Q: Which surface of the target does this nanobody cover? The target is a glyoxalase from Sphingomonadaceae, possibly a single domain of it.

Target sequence: MKLGTVTFFARDVDALAGFYTAALGLSPTVDDPPRYREVGAGGANIGFAAQAAYQTLCLEDEANPTGLRNILTFALPDANGMTDAVLRAVGCGAAVVRSPYSTHFGSMMAVLRDPEGNVFRLNAPLNADRPA

Starting nanobody: QVQLQESGGGLVQAGGSLRLSCAASGSIFNIIFTGWYRQAPGKQRELVAAIRPDGVTAYANSVKGRFTISRDNAANTVYLQMNSLKPEDTAVYYCNVYQRIGALKFEYYWGQGTQVTVSS

The predicted pose of the binder on its target:
Amino acid sequence: MKLGTVTFFARDVDALAGFYTAALGLSPTVDDPPRYREVGAGGANIGFAAQAAYQTLCLEDEANPTGLRNILTFALPDANGMTDAVLRAVGCGAAVVRSPYSTHFGSMMAVLRDPEGNVFRLNAPLNADRPA
Amino acid sequence: QVQLQESGGGLVQAGGSLRLSCAASGSIFNIIFTGWYRQAPGKQRELVAAIRPDGVTAYANSVKGRFTISRDNAANTVYLQMNSLKPEDTAVYYCNVYQRIGALKFEYYWGQGTQVTVSS
Repeated sequence: MKLGTVTFFARDVDALAGFYTAALGLSPTVDDPPRYREVGAGGANIGFAAQAAYQTLCLEDEANPTGLRNILTFALPDANGMTDAVLRAVGCGAAVVRSPYSTHFGSMMAVLRDPEGNVFRLNAPLNADRPA
Repeated sequence: QVQLQESGGGLVQAGGSLRLSCAASGSIFNIIFTGWYRQAPGKQRELVAAIRPDGVTAYANSVKGRFTISRDNAANTVYLQMNSLKPEDTAVYYCNVYQRIGALKFEYYWGQGTQVTVSS
């Protein structure tokens, strides 16, 4: 068993898929507008389904979620790219929830919000040999 | 298809100011943002400032409060006002356009760069 796809219910399929393509450099894998688009995210894909998918999946009562239930985390190769990645995402329409910070387990993280309010993280290994 | 030309670089003493200009021509449509990047010797090119078509700006922390990006839509020109310059601001500065050229296809277009040198 492996994860194939994580799917967002998008208010605007083209705009939201466009954000992840532009901000994070993800490549399209499925183009079925206006109902569905999909982008590659390494080991799994990210899908963007139109609001009608709630009805198709018999999930109509779930169409107005409250609170945050999920966070996707995208890995950077190292911390040197973190500032550039955050700034690029903001230039593409993201909001910063938490600016880059160091964790006690040797990573740098940032917390961002996409144009539809979904929260995601950027994570990178910290360079442990940098003195303070 | 987008042509970008920077100007306004030069040598300046620490604490001084410079204003960079970037004139754009060609097929200017579906712009995600226009920005300034810089590349110091031995370092990767880094985004310094960006401006969206709706006027929202973003800045690298290292320049926030010192640098200001602005745009003149009538002239198709983007500016970077650089104040309180430091020797670590020494780099080649590139203007760029990030453009949507297809449904989910995006491209960077770059100018040739302008040298900024800040002496101590």

A: It covers a mostly helical patch, formed by target residues A17 to A22 and D84 to C92, with P28 and R37 alongside. Numbering runs sequentially along each chain, not by an antibody scheme. All structures and effects on binding here are a prediction model's estimates, presumably reasonable but not measured.

In the binder's CDR1, I32 and F33 rest on target C92, and F33 also meets G91. In CDR2, R52 lies against target G91 and A58 against V90. Framework L47 touches target L87 and makes a backbone hydrogen bond with D84. In CDR3, L104 and F106 sit around target T21, Y98 spans target A22 and C92, and both Y98 and Y108 hydrogen-bond to target R88.

Q: Call the best design so far the parent sequence. In the first trial, does I32T+R52T+F106L impair binding?

A: Yes, predicted binding is severely impaired. In the parent, these binder residues touch target C92, target G91 and the G18, T21 and A22 patch, respectively. With all three made smaller, the model cannot place the binder reliably. Lost packing on both helices is plausible, but no single substitution can be blamed.

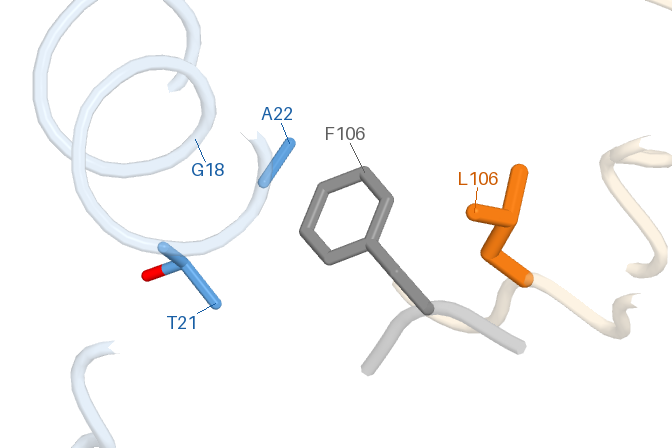
F106L overlaid on the parent's pose near target G18, T21 and A22, with the old side chain gray, the new one orange and target residues blue. Each close-up shows one of several predicted models, with close polar atoms joined by dashes; the discussion ignores those that don't recur across predictions.

Q: Is I32V+F33D+F106N a neutral change as far as binding goes?

A: No, it is predicted to be highly detrimental, and no dependable complex emerges. The binder's F33 and F106 rings normally lie over target G91 and G18, where glycine leaves the helix backbone exposed. Short polar side chains probably cover such spots poorly, though their effects are mixed with that of I32V.

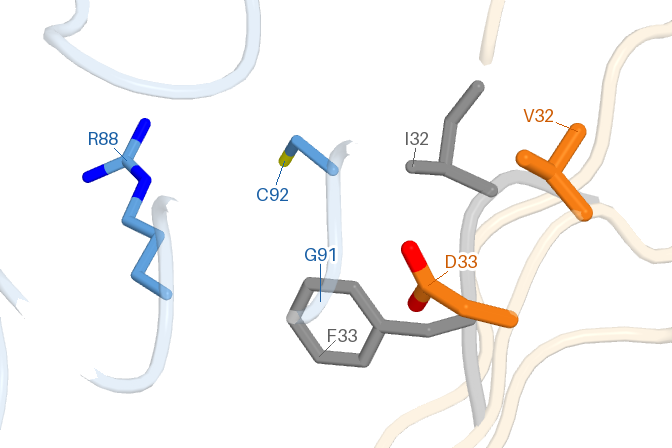
F33D and I32V overlaid on the parent's pose, beside target R88, G91 and C92.

Q: How would F106I alone change the binder's engagement with the target?

A: It greatly weakens modelled engagement. The parent's ring covers target G18, T21 and A22, whereas the variant has no trustworthy placement. Isoleucine is also hydrophobic, so the broad, flat shape of phenylalanine seems to matter.

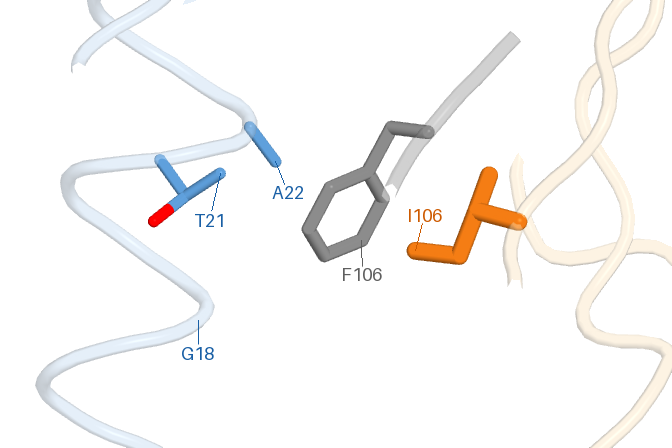
F106I overlaid on the parent's pose, with target G18, T21 and A22.

Q: Say whether Y59W+R100A+L104E hurts or helps binding.

A: It hurts badly in the prediction, leaving the binding mode unresolved. Binder Y59 and R100 only graze target L87 and D14, respectively, while binder L104 nestles among target A17, T21, P28 and R37. Putting a charge into that partly nonpolar site is a reasonable suspect, but this trial does not isolate it.

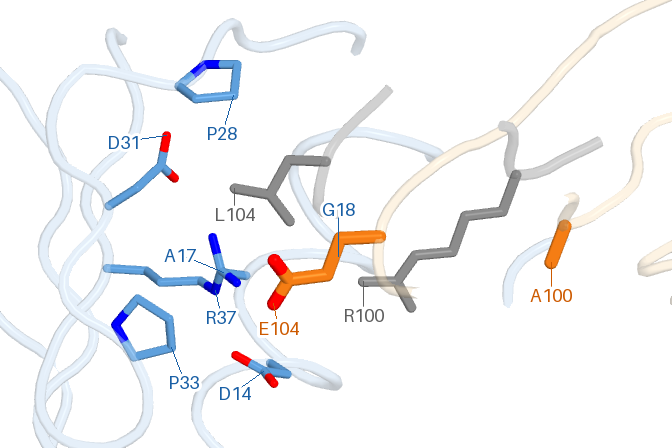
L104E and R100A overlaid on the parent's pose, near target D14, A17, P28 and R37.

Q: Is L104N harmful or helpful?

A: Very harmful, according to the model, which no longer settles on a complex. Asparagine is close to leucine in size, but its amide is costly to remove from water. That suggests the site between target A17, T21, P28 and R37 prefers a nonpolar occupant.

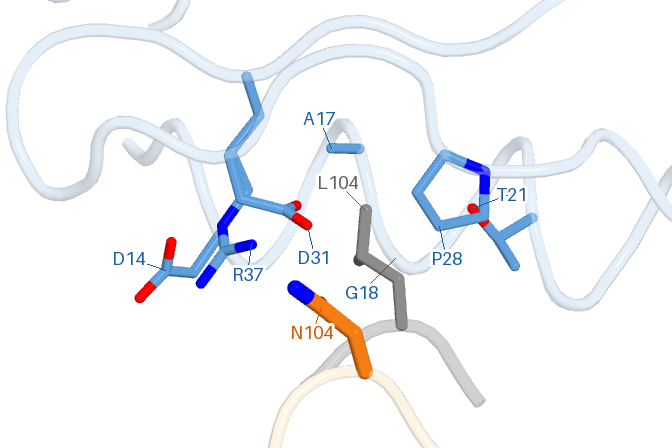
L104N overlaid on the parent's pose, among target A17, T21, P28 and R37.

Q: Tell me whether A103I affects how the binder binds.

A: It doesn't appear to: predicted binding is about the same. Binder A103 just brushes target R37, and isoleucine reaches far enough to lie against both D14 and R37. Extra contact with these charged residues brings no evident gain, so the parent keeps alanine.

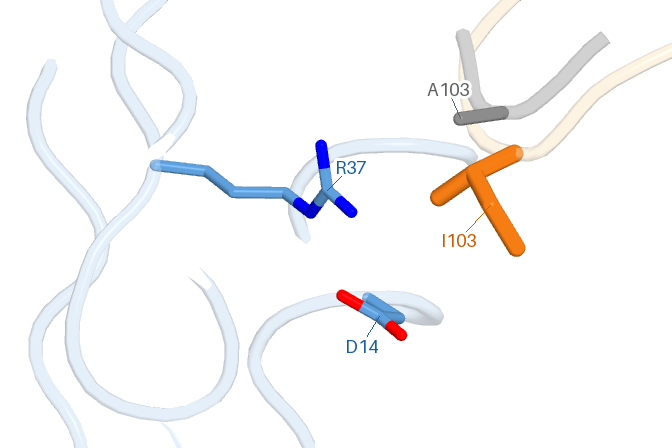
A103I beside target D14 and R37.

Q: Does L104M impair binding?

A: No, it improves predicted binding and joins the parent sequence. Methionine keeps leucine's contacts with target A17, P28 and R37, and trades T21 for G18. Its flexible, unbranched chain may fit the site better while staying nonpolar. Elsewhere, binder R52 gains a hydrogen bond to the backbone of target V90 and contact with G93, so the benefit may not be entirely local.

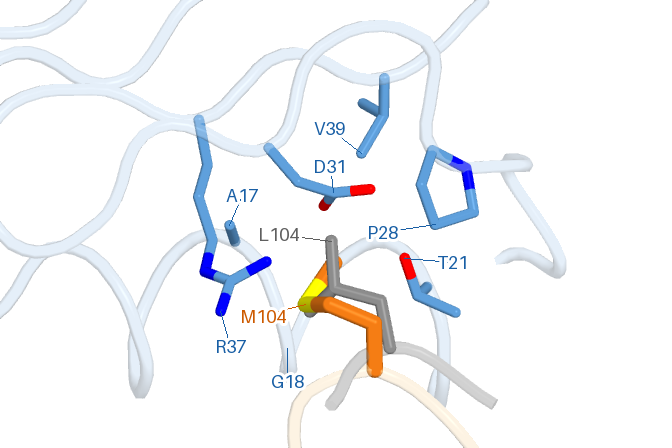
L104M among target A17, G18, T21, P28 and R37.

Q: On that new parent, is F33M+R52V+Y59L neutral?

A: No, it is computed to be strongly detrimental, with no credible docking arrangement. It removes the binder's ring over target G91 and C92, the arginine that reaches the V90 backbone, and a tyrosine skimming L87. Valine's side chain cannot make that hydrogen bond, although any of the substitutions could contribute.

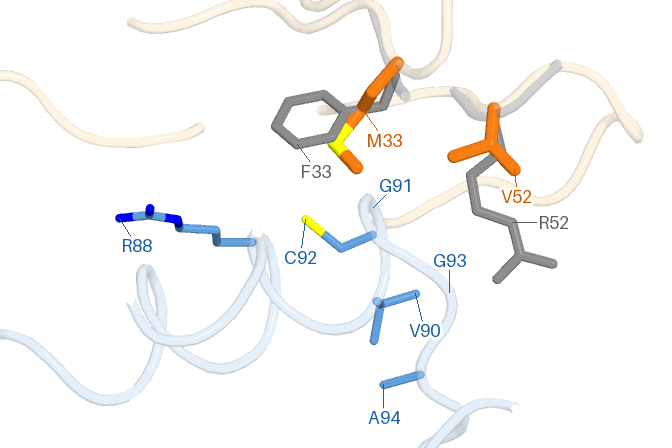
F33M and R52V overlaid on the parent's pose, near target V90, G91, C92 and G93.

Q: How would M104Y change engagement?

A: It sharply weakens predicted engagement. Methionine fits among target A17, G18, P28 and R37, but the tyrosine variant's placement is too uncertain to read contacts from. A rigid ring with a hydroxyl may be too bulky or too polar for a site that accepts leucine and methionine.

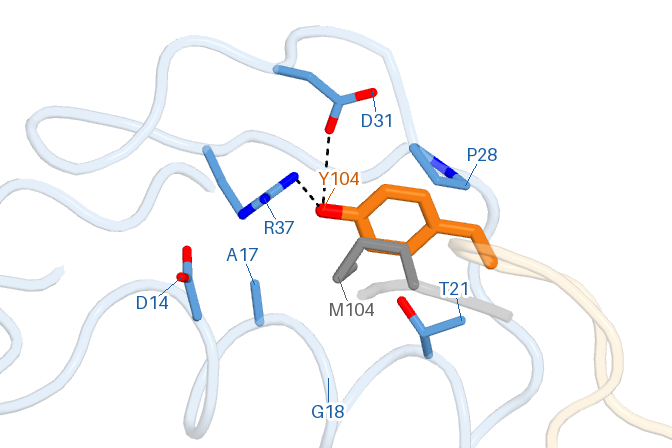
M104Y with target A17, G18, P28 and R37.

Q: Does F33Y hurt or help?

A: It hurts a great deal, in that the model loses any reliable fit to the target. The only addition is a hydroxyl on the ring that lies against target G91 and C92. Perhaps it has no room there, or is buried without a hydrogen-bond partner.

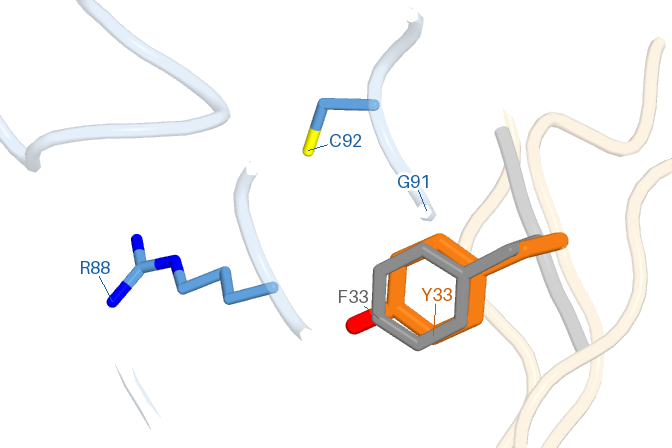
F33Y overlaid on the parent's pose, beside target R88, G91 and C92.

Q: Is F106M harmful or helpful?

A: Apparently very harmful, with no convincing complex predicted. Methionine suits binder position 104, yet here it fails as isoleucine does. This strengthens the inference that target G18, T21 and A22 favor a flat ring over an aliphatic chain.

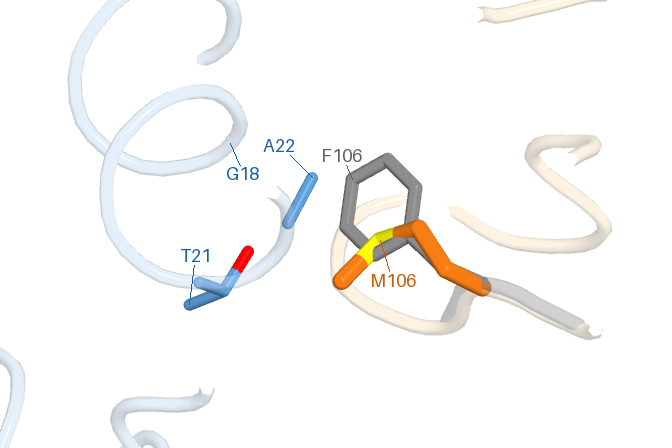
F106M beside target G18, T21 and A22.

Q: Tell me whether R52N affects binding.

A: It seems to: predicted binding weakens greatly. The binder's arginine hydrogen-bonds to the backbone of target V90 and lies along G91 and G93, whereas asparagine makes only glancing contact with V90 and G91. It can donate hydrogen bonds too, but is probably too short to do so here.

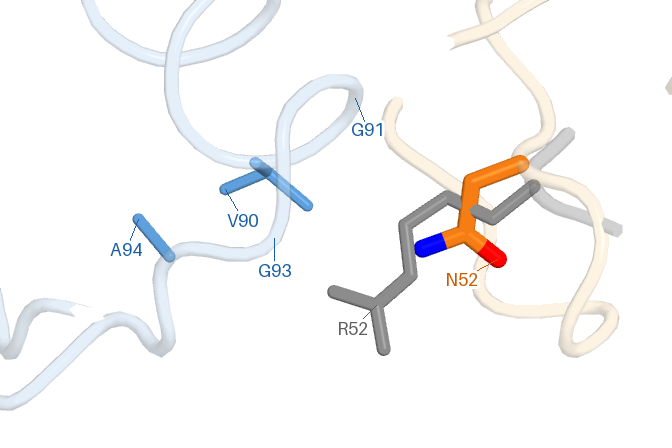
R52N near target V90, G91, G93 and A94.

Q: Does Y108D impair binding?

A: No, predicted binding improves greatly, and this variant becomes the parent sequence. The tyrosine's hydrogen bond to target R88 gives way to a salt bridge from aspartate. The neighbors adjust as well: binder Y37, in the framework, gains a hydrogen bond to R88, while binder Y98 exchanges its own for packing against that arginine. Pairing the positive charge with a carboxylate is the likely source of the gain.

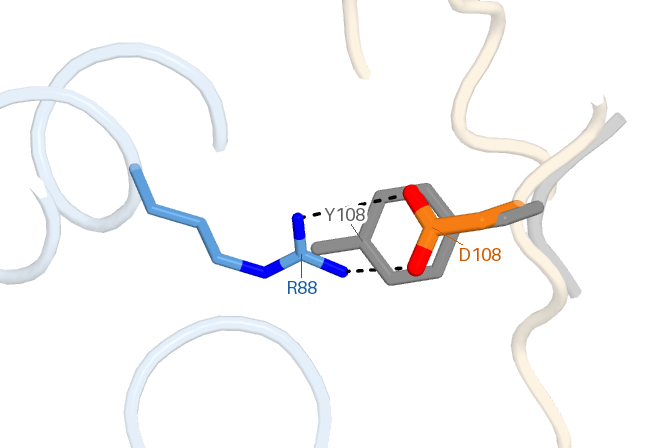
Y108D with target R88.

Q: Is Y59I a neutral change?

A: Yes, about neutral in the prediction, so the parent keeps Y59. Both side chains only skim target L87, which suggests that this binder position contributes little to the interface.

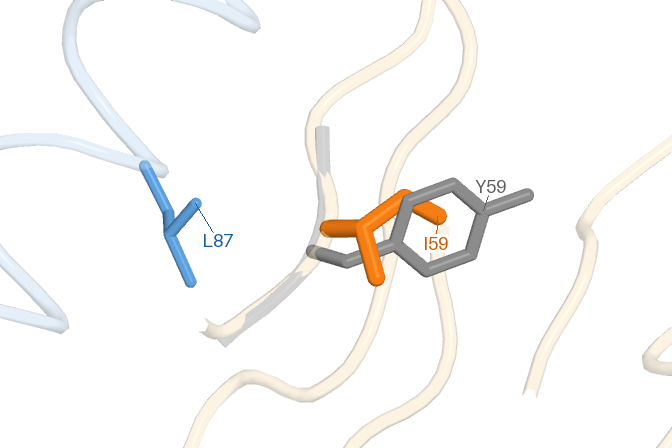
Y59I beside target L87.

Q: How would R52Q+Y59I+Y98R change engagement?

A: Modelled engagement is much weaker, and the binder sits differently. Its residue 52 leaves target V90, G91 and G93 for A95 and V96, hydrogen-bonding to the V96 backbone. Binder residue 98 loses its packing on target A22, R88 and C92, and hydrogen-bonds to the backbone of G91 instead of A22. Binder I59 grazes target T83 and L87. Since Y59I alone is neutral, suspicion falls on the other two, whose new hydrogen bonds apparently do not make up for the lost contacts.

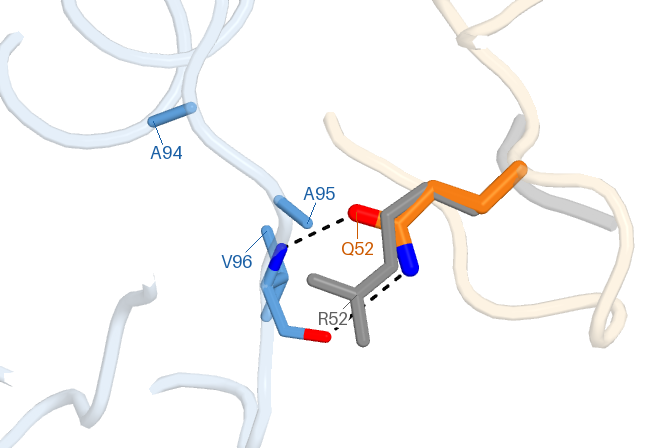
R52Q near target A94, A95 and V96, with the parent overlaid on the variant's pose.

Q: Say whether F29D+N30G+I32L hurts or helps.

A: It helps predicted binding, and all three substitutions enter the parent sequence. Binder positions 29 and 30 have no consistent target contact before or after. At position 32, packing on target C92 becomes light contact with A22, G91 and C92. These contacts don't explain the gain, and no one substitution can take the credit.

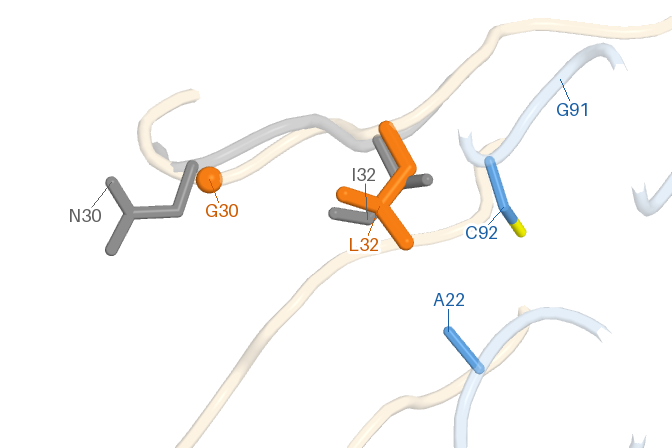
I32L and N30G, with target A22, G91 and C92.

Q: Is R52D+Y98L+F106Y harmful or helpful?

A: Very harmful, by the prediction, and the binder's position becomes uncertain. The substitutions remove the side chains that hydrogen-bond to the target backbone at V90 and A22, and add a hydroxyl to the ring over target G18, T21 and A22. Each could be costly, but their shares cannot be separated.

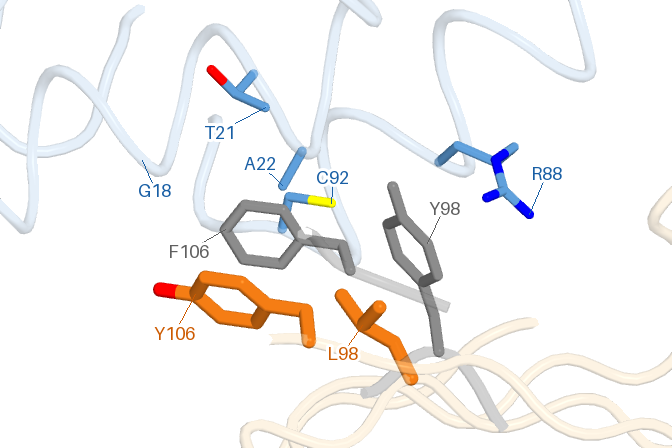
F106Y and Y98L overlaid on the parent's pose, near target G18, T21, A22, R88 and C92.

Q: Tell me whether L32D+F33W+D108E affects binding.

A: It seems to: computed binding is far weaker, with no well-defined complex. L32D brings a charge near target A22, G91 and C92, and F33W enlarges a ring that now rests on target R88, G91 and C92. D108E keeps the charge that pairs with R88 but lengthens its reach. Crowding at binder position 33 would fit the F33Y result, though it remains a guess.

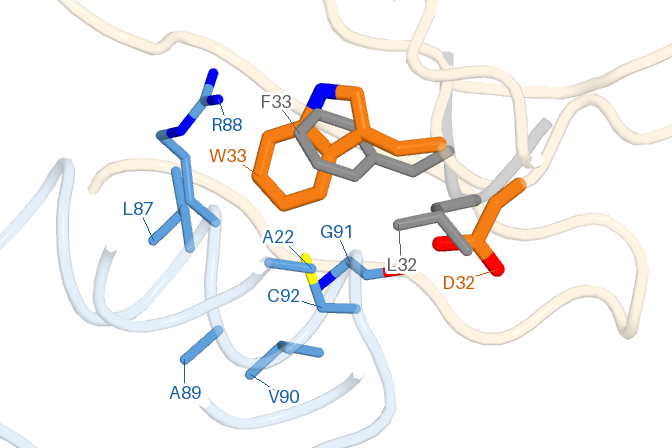
F33W and L32D overlaid on the parent's pose, near target A22, R88, G91 and C92.

Q: Which design is best overall?

A: The one carrying F29D+N30G+I32L+L104M+Y108D. It is predicted to bind far better than the starting nanobody, and its interface is modelled with confidence.

Final sequence: QVQLQESGGGLVQAGGSLRLSCAASGSIDGILFTGWYRQAPGKQRELVAAIRPDGVTAYANSVKGRFTISRDNAANTVYLQMNSLKPEDTAVYYCNVYQRIGAMKFEDYWGQGTQVTVSS

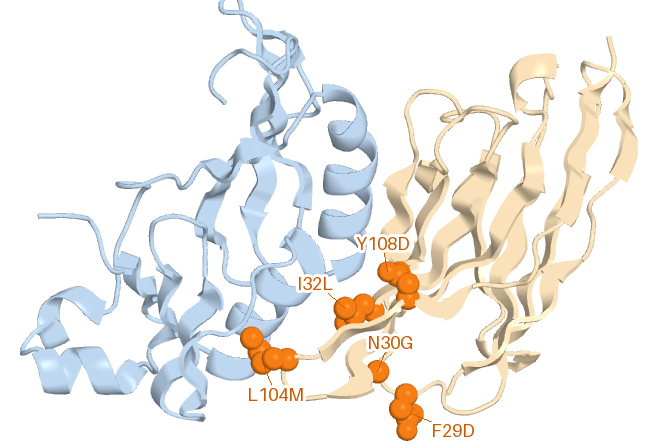
The whole final complex, with the target pale blue, the binder pale orange and side chains that differ from the start as orange spheres.

Q: What does this target want from a binder?

A: The predictions favor close nonpolar packing on the two helices, supported by a few well-placed polar groups. Phenylalanine is preferred at binder position 33, over target G91 and C92, and at 106, over target G18, T21 and A22. Binder position 104 favors a nonpolar, nonaromatic chain, with methionine ahead of leucine.

Target R88 is best served by aspartate at binder position 108, with a hydrogen bond from binder Y37. The long R52 and aromatic Y98 of the binder reach the target backbone at V90 and A22, while its L47 and A58, never varied, add packing. The CDR1 combination of D29, G30 and L32 is favored as a group, and binder positions 59 and 103 accept isoleucine without benefit.

The predictions argue against shortening R52, adding a hydroxyl to F33, replacing the F106 ring with an aliphatic chain, or putting a polar or bulky aromatic residue at binder position 104.